# Mutations in a minibinder against a SIMPL domain-containing protein

The target was a SIMPL domain-containing protein from Alteromonadaceae.

Target sequence: MSWKVVLLAAVGLVLNFQTLAAERTLQVAGQGVISAAPDAYTLTMVIEERGAVVSKLNEQANHKLNAVVSFLLSQGITEDAVQSMSVNLSPWYEHTSNGRENKGFVLTRQVRVTSNQLQNYDTVLDGAMKRGINRIDQFEFINTHPDEVYRQALIAAVEDAKARASLIAKQMGVSISGVIAVTETRGYSQPPVGVRMRVQQEAAISLPGQTDTSATVNVTFAIEN

Starting binder sequence: DDDEELERWARRSLRRLDRLYRRFVDFHNDDDDDDDDNRRYLRRLRRIFRRIRAFVLAKLAAR

The predicted pose of the binder on its target:
């Protein structure tokens, strides 16, 4: 190996060390949280039939399904807001003194409804029960514009990051000269705080149906004196 | 007015809610089934109706 090759390798090593120089930076995390009131509810109801003959169970379930759907439409709920789910069929057992006894079949069918008439939930439940609904699997108050709520949370997160950086830069006696990097972490909607523990506190239940949507950004600013 | 209509709705809703809850519970208890699936369903049902009740009370309190 000639001395020229040794010199070229040494120069390459020196150049790599020069890339370790750090920029002057200020890194902050910003968080935005937007609380949104619900504008709709979703409800999953179950038609459940029990018996020995599957074809009769299916006929009974379809009759009740048609009655329930017809009723929902009469309440101003559109067809696209009603979803009939798949049929489930399973063995029916009953506990006796001799252990589990097979009694036939259980046929279930789910109906999911979304309503933007928050105040009609009791009429919907009552009418559905009168028409054969005997179980509820899910009820949730929802916001139907989650992307708009997230966009507002993201804007708030960016504003929070900028405010933090400005505060820190001022106290350190430096100036922000640009943005080097921005990293977004999408947040999750969180359950309303009041739903968990505040049902009994009538004056303290200010807005238990609201959901929080959060966004987080990490921003690296360039700084200078 | 809107406050009177809201109060009428809330009181109707609370009365109906209690009746509806009992009917769902009574239907499930008539099966005389006391297994883990039954207990999970009744806990879920209670949680659902508690959430609905909280929503109605919050609407009334905000008026």
């Amino acid at each position: 190996m000639s001395w020229k090759v040794v010199l070229l390798a040494a120069v390459g090593l020196v150049l790599n060390f020069q890339t370790l120089a750090a920029e002057r930076t200020l890194q902050v995390a910003g968080q935005g949280v937007i609380s949104a009131a619900p504008d709709a509810y979703t409800l999953t109801m179950v038609i459940e039939e029990r018996g020995a003959v599957v074809s009769k169970l299916n006929e009974q379930a379809n009759h009740k399904l048609n009655a329930v759907v017809s009723f929902l439409l009469s309440q101003g709920i559109t067809e696209d807001a009603v979803q009939s789910m798949s049929v489930n069929l399973s063995p029916w057992y009953e506990h006796t003194s001799n252990g589990r006894e097979n009694k036939g079949f259980v046929l279930t069918r789910q109906v999911r409804v979304t309503s933007n008439q928050l105040q009609n939930y009791d009429t919907v439940l009552d009418g559905a029960m009168k028409r054969g609904i005997n179980r509820i699997d899910q009820f949730e108050f929802i916001n139907t514009h989650p992307d708009e709520v997230y966009r507002q949370a993201l804007i708030a997160a960016v504003e929070d990051a900028k405010a933090r950086a400005s505060l820190i830069a001022k106290q350190m006696g430096v100036s922000i000269s640009g943005v080097i990097a921005v990293t977004e972490t999408r947040g999750y909607s969180q359950p309303p705080v009041g739903v968990r523990m505040r049902v009994q506190q009538e004056a303290a239940i200010s807005l238990p149906g609201q959901t929080d949507t959060s966004a987080t950004v990490n921003v690296t600013f360039a700084i200078e004196n | 007015d809107d406050d009177e209509e809201l109060e009428r709705w809330a009181r109707r809703s609370l009365r109906r809610l209690d009746r509806l809850y009992r009917r769902f519970v009574d239907f499930h208890n008539d099966d005389d089934d006391d297994d883990d699936d039954n207990r999970r369903y009744l806990r879920r049902l209670r949680r659902i109706f508690r959430r609905i009740r909280a929503f109605v009370l919050a609407k009334l309190a905000a008026r």

All structures and mutational effects were predicted by computation, and none was measured in the laboratory.

## F27Y

The first variant added a hydroxyl to F27, which lay in binder helix 1 and packed against target N134. Predicted affinity was essentially unchanged, so the starting design remained the incumbent, the best design so far. Y27 kept the packing and hydrogen-bonded to N134, while binder H28 gained contact with target R135. The new bond may only have replaced bonds to water.

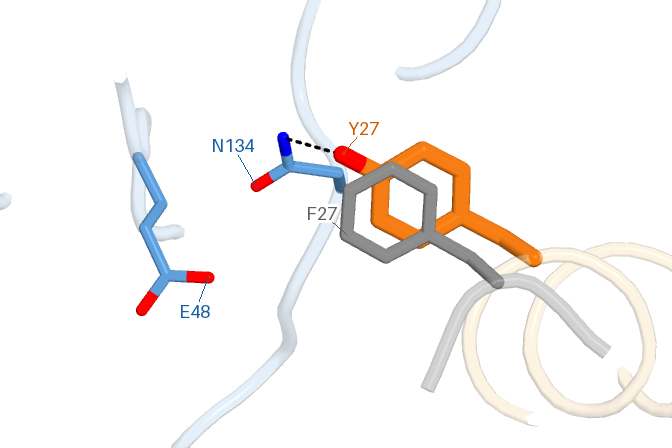
F27Y beside target E48 and N134, with the old side chain in gray, the new one in orange and target residues in blue. Dashes in these pictures mark polar contacts in a single prediction; a bond that most other predictions lack is treated as absent in the text.

## F55R

F55, in binder helix 2, rested against target P38, L118 and F141. With arginine in its place, predicted affinity fell. R55 retained only F141, and binder I48 lost its packing on target Q138 and F139, although binder H28 reached target R135. A flexible, charged side chain was probably a poor substitute for a ring among these nonpolar residues.

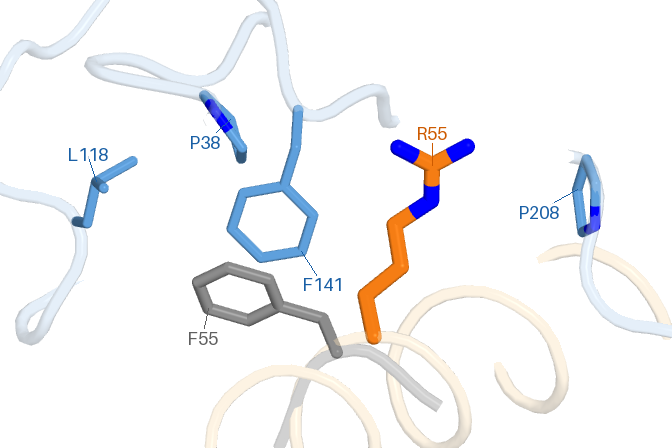
F55R with target P38, L118, F141 and P208.

## R23Y

This variant placed tyrosine at R23, a helix 1 residue lying against target M129. Predicted affinity held steady. Y23 also packed on M129, which gained binder L20 as a neighbor and lost binder F24. Either the arginine's aliphatic stem or a ring appeared adequate to cover the methionine.

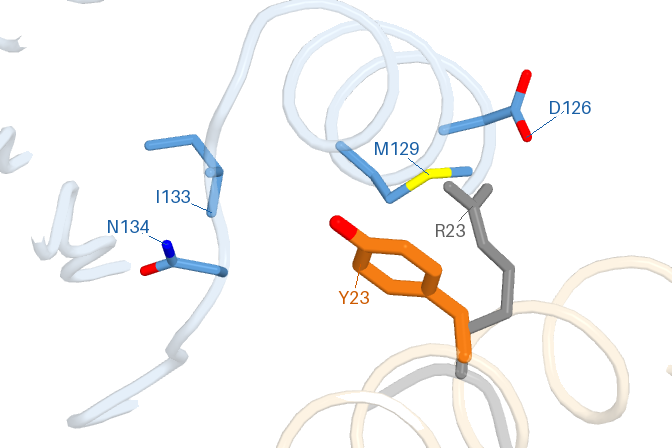
R23Y with target D126, M129, I133 and N134.

## F24Y

Binder F24, in helix 1, touched target M129, N134, R135 and I136. Changing it to tyrosine made little difference to predicted affinity. Y24 hydrogen-bonded to the backbone of target L125 and kept all the packing except that on R135. The bond may have just offset the cost of bringing a hydroxyl into a largely nonpolar site.

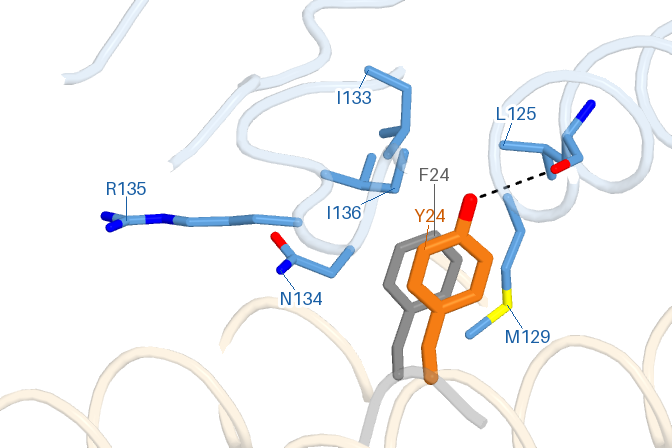
F24Y with target L125, M129, I133, N134, R135 and I136.

## F55Y

Tyrosine was next substituted for binder F55, the ring contacting target P38, L118 and F141. There was no clear predicted gain or loss. Y55 kept P38 and F141 but not L118, and binder A58 lost contact with target P208. Its better showing than arginine suggested that an aromatic ring mattered more than any one contact.

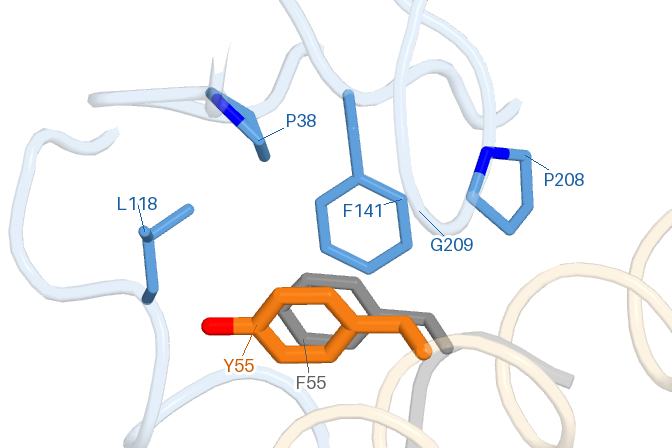
F55Y with target P38, L118, F141, P208 and G209.

## I48V

I48 projected from binder helix 2 onto the target strand residues Q138 and F139. Shortening it to valine decreased predicted affinity. V48 still touched F139 but no longer reached Q138, so the extra carbon of isoleucine probably provided useful coverage of the strand.

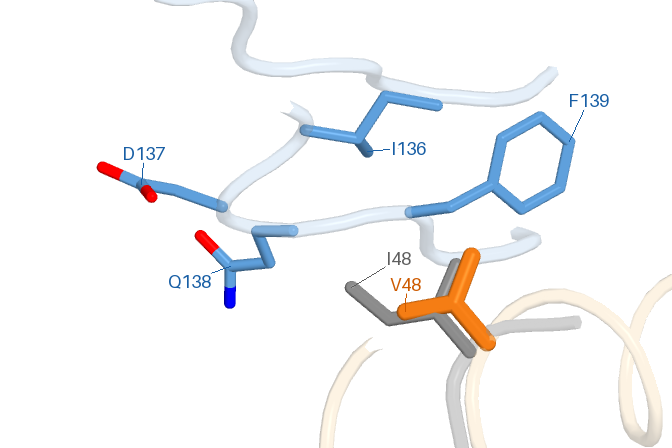
I48V with target I136, D137, Q138 and F139.

## F55W

Binder F55, still packed on target P38, L118 and F141, was changed to tryptophan. Predicted affinity rose, and this variant became the incumbent. W55 kept L118 and F141 and exchanged P38 for target Y121. The larger ring system likely spanned the nonpolar surface between the target's helix and strand more fully than a single ring could.

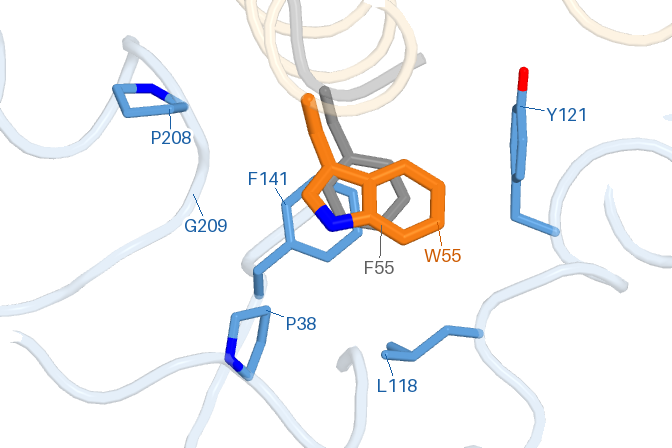
F55W with target P38, L118, Y121, F141, P208 and G209.

## W9H

In binder helix 1, W9 packed on target Q119 and Y121 and hydrogen-bonded to the Q119 backbone. Histidine at this position gave a predicted loss relative to the F55W incumbent. H9 made no persistent target contact. The hydrogen bonds from binder S13 to target Y121 and from binder R16 to target T123 also disappeared, as did binder A58's packing on target P208. A new bond from binder H28 to the target N134 backbone did not compensate. The smaller ring was probably too short to anchor this end of the helix.

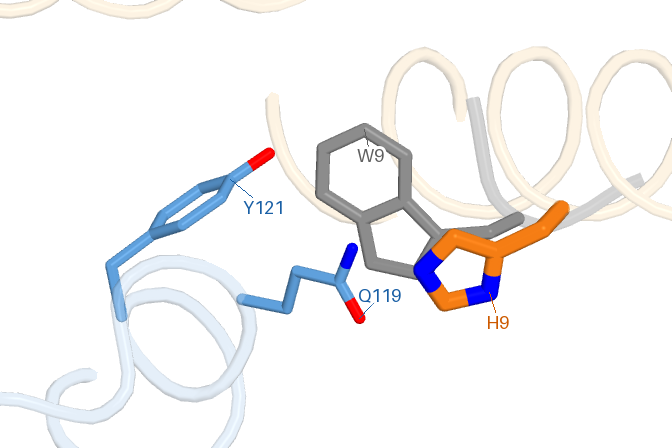
W9H with target Q119 and Y121.

## F24L

Leucine replaced binder F24, which in the incumbent contacted target M129, N134 and I136. Predicted affinity increased, making F24L/F55W the new incumbent. L24 touched the same three residues, and binder H28 formed a hydrogen bond to the target N134 backbone. The compact side chain may have let helix 1 settle more comfortably, although the contacts alone did not establish the cause.

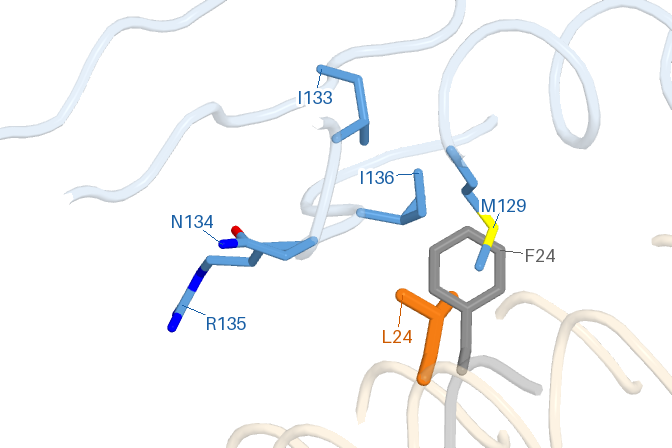
F24L with target M129, I133, N134, R135 and I136.

## F27Y on F24L/F55W

Binder F27 still packed on target N134, and tyrosine was tested there on the new incumbent. Predicted affinity stayed about level, and phenylalanine was retained. Y27 again added a hydrogen bond to N134, which thus offered no evident advantage in either background.

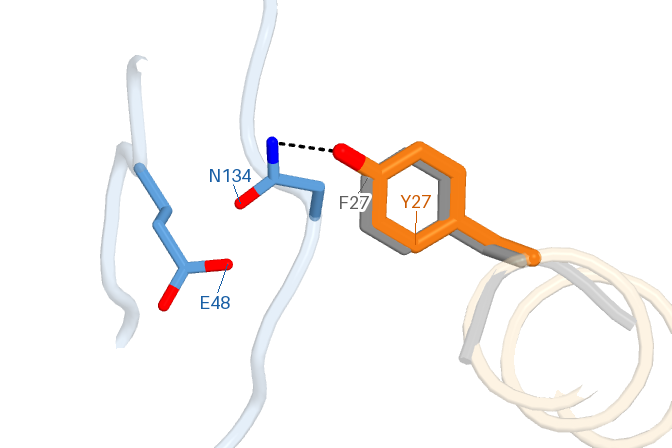
F27Y with target E48 and N134.

## D32G

D32, in the loop between the binder's helices, had no stable contact with the target. Its mutation to glycine left predicted affinity much as it was. G32 made no lasting contact either, consistent with a position outside the interface.

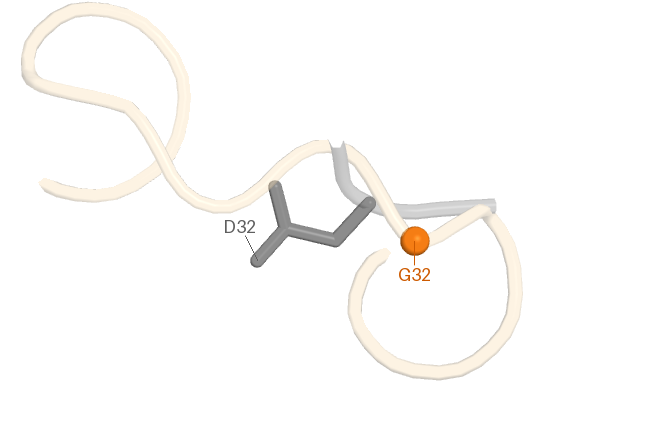
D32G, with no target residue near enough to be drawn.

## R44Y

R44, in binder helix 2, sat close to the like charge of target R135. Substituting tyrosine had no appreciable effect on predicted affinity. Y44 removed that charge pairing, packed on target D137 and hydrogen-bonded to its backbone. These contacts did not explain the lack of a gain, but arginine may have drawn some offsetting attraction from D137, its salt-bridge partner in the starting design.

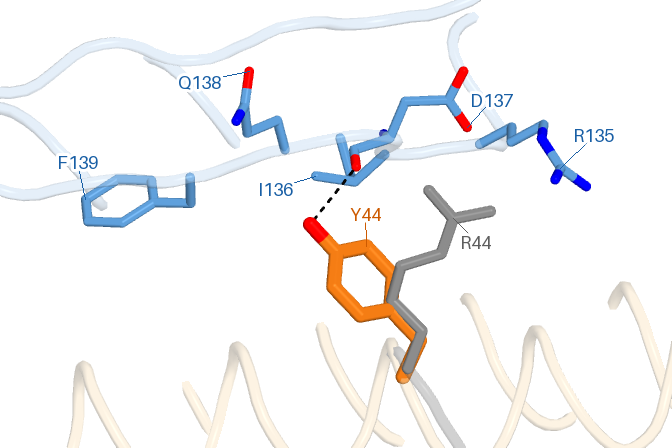
R44Y with target R135, I136, D137, Q138 and F139.

## V56M

This variant introduced methionine at V56, a helix 2 residue packed against target Y121. Predicted affinity fell sharply. M56 still touched Y121, but binder S13 lost its packing on that ring and gained a hydrogen bond to target D122. The longer side chain may have crowded the binder residues around Y121, though the modest contact changes did not account for the size of the loss.

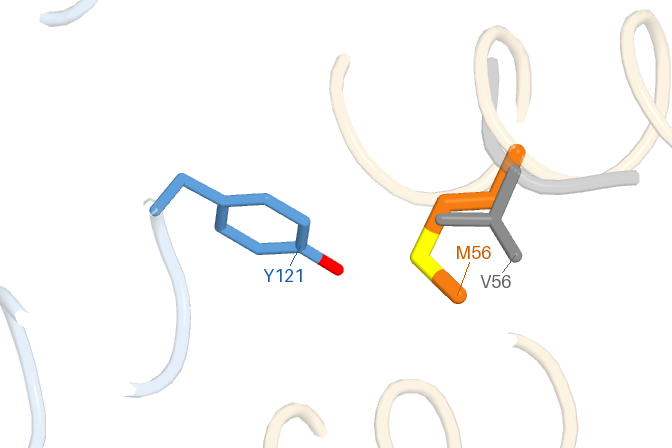
V56M with target Y121.

## L24R

Binder L24, lying against target M129, N134 and I136, was mutated to arginine. The result was a large predicted loss. The binder shifted on the target, and R24 only grazed N134. Binder L17 came away from target Y121, and binder L20 from target L125 and M129. The cost of burying a charge at this mostly nonpolar site probably displaced helix 1.

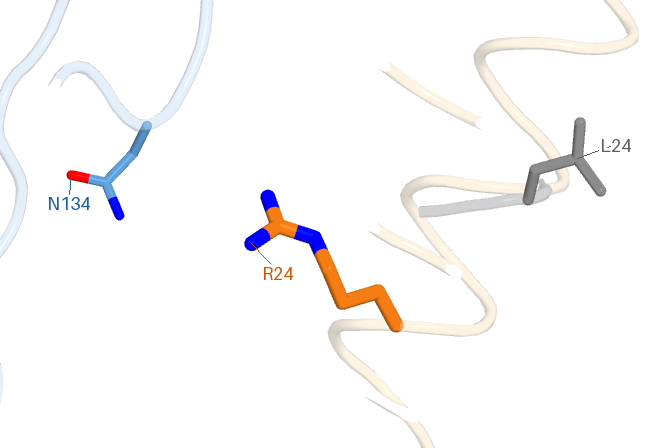
L24R near target N134, with the old binder superimposed on the new pose.

## L24W

Tryptophan was also tried in place of binder L24 and its packing on target M129, N134 and I136. Predicted affinity decreased, though less than with arginine. W24 kept those contacts and added target I133 and R135, but binder L20 lost target M129. Touching more residues was therefore no benefit, possibly because the bulky ring disturbed neighboring packing.

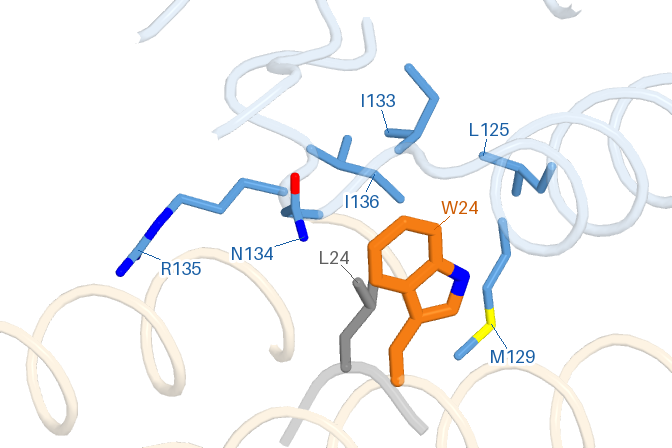
L24W with target L125, M129, I133, N134, R135 and I136.

## L17V

L17, in binder helix 1, packed on target Y121. With valine there, predicted affinity was comparable to the incumbent's, and the mutation was not kept. V17 still reached Y121, suggesting that a smaller aliphatic residue sufficed. Binder R51 lost its hydrogen bond to the target F139 backbone and binder A58 its contact with target P208, at no evident cost.

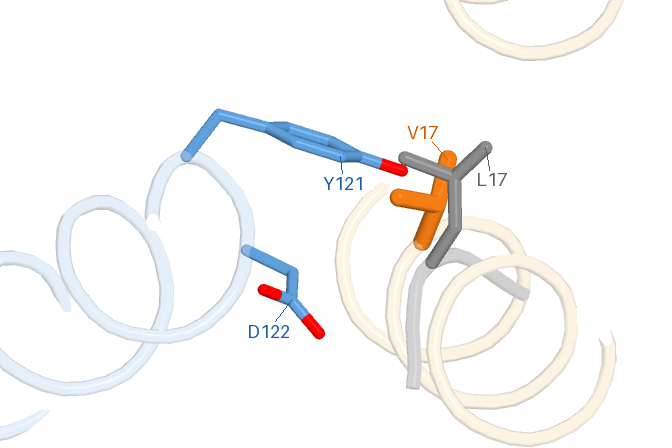
L17V with target Y121 and D122.

## Final design

The best design overall was F24L/F55W, which had a confidently modelled interface and higher predicted affinity than the starting binder.

Final binder sequence: DDDEELERWARRSLRRLDRLYRRLVDFHNDDDDDDDDNRRYLRRLRRIFRRIRAWVLAKLAAR

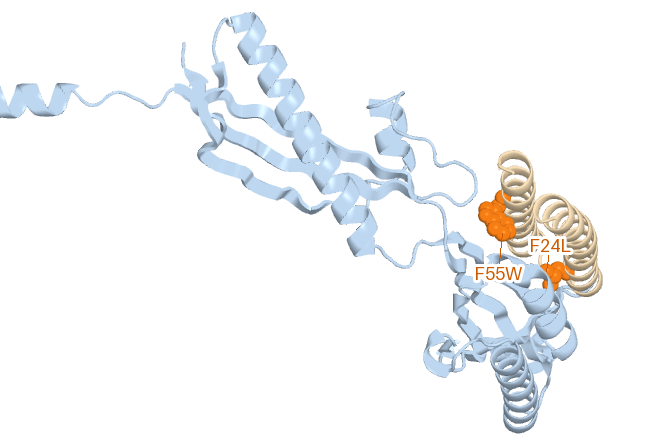
The final complex, with the target in pale blue, the binder in pale orange and the side chains that differ from the start as orange spheres.

## What the predictions favored

The predictions favored well-fitted nonpolar side chains over two neighboring target patches. Around target L118, Q119, Y121 and F141, they preferred tryptophan at binder positions 9 and 55 and a compact valine at 56. On the patch formed by target M129, N134 and I136, leucine at binder position 24 did better than any aromatic residue tried. Isoleucine at binder position 48 was preferred to valine against the target strand at Q138.

Polar contacts accompanied this packing, including salt bridges from binder R16 to target D122 and D126 and from binder D31 to target R50, but neither binder residue was mutated. Binder positions 17, 23, 27, 32 and 44 tolerated the substitutions tested, and extra hydrogen bonds from tyrosines brought no predicted gain.

The changes to avoid, according to the predictions, were arginine at binder position 24 and methionine at 56 above all, followed by arginine at 55, tryptophan at 24, histidine at 9 and valine at 48.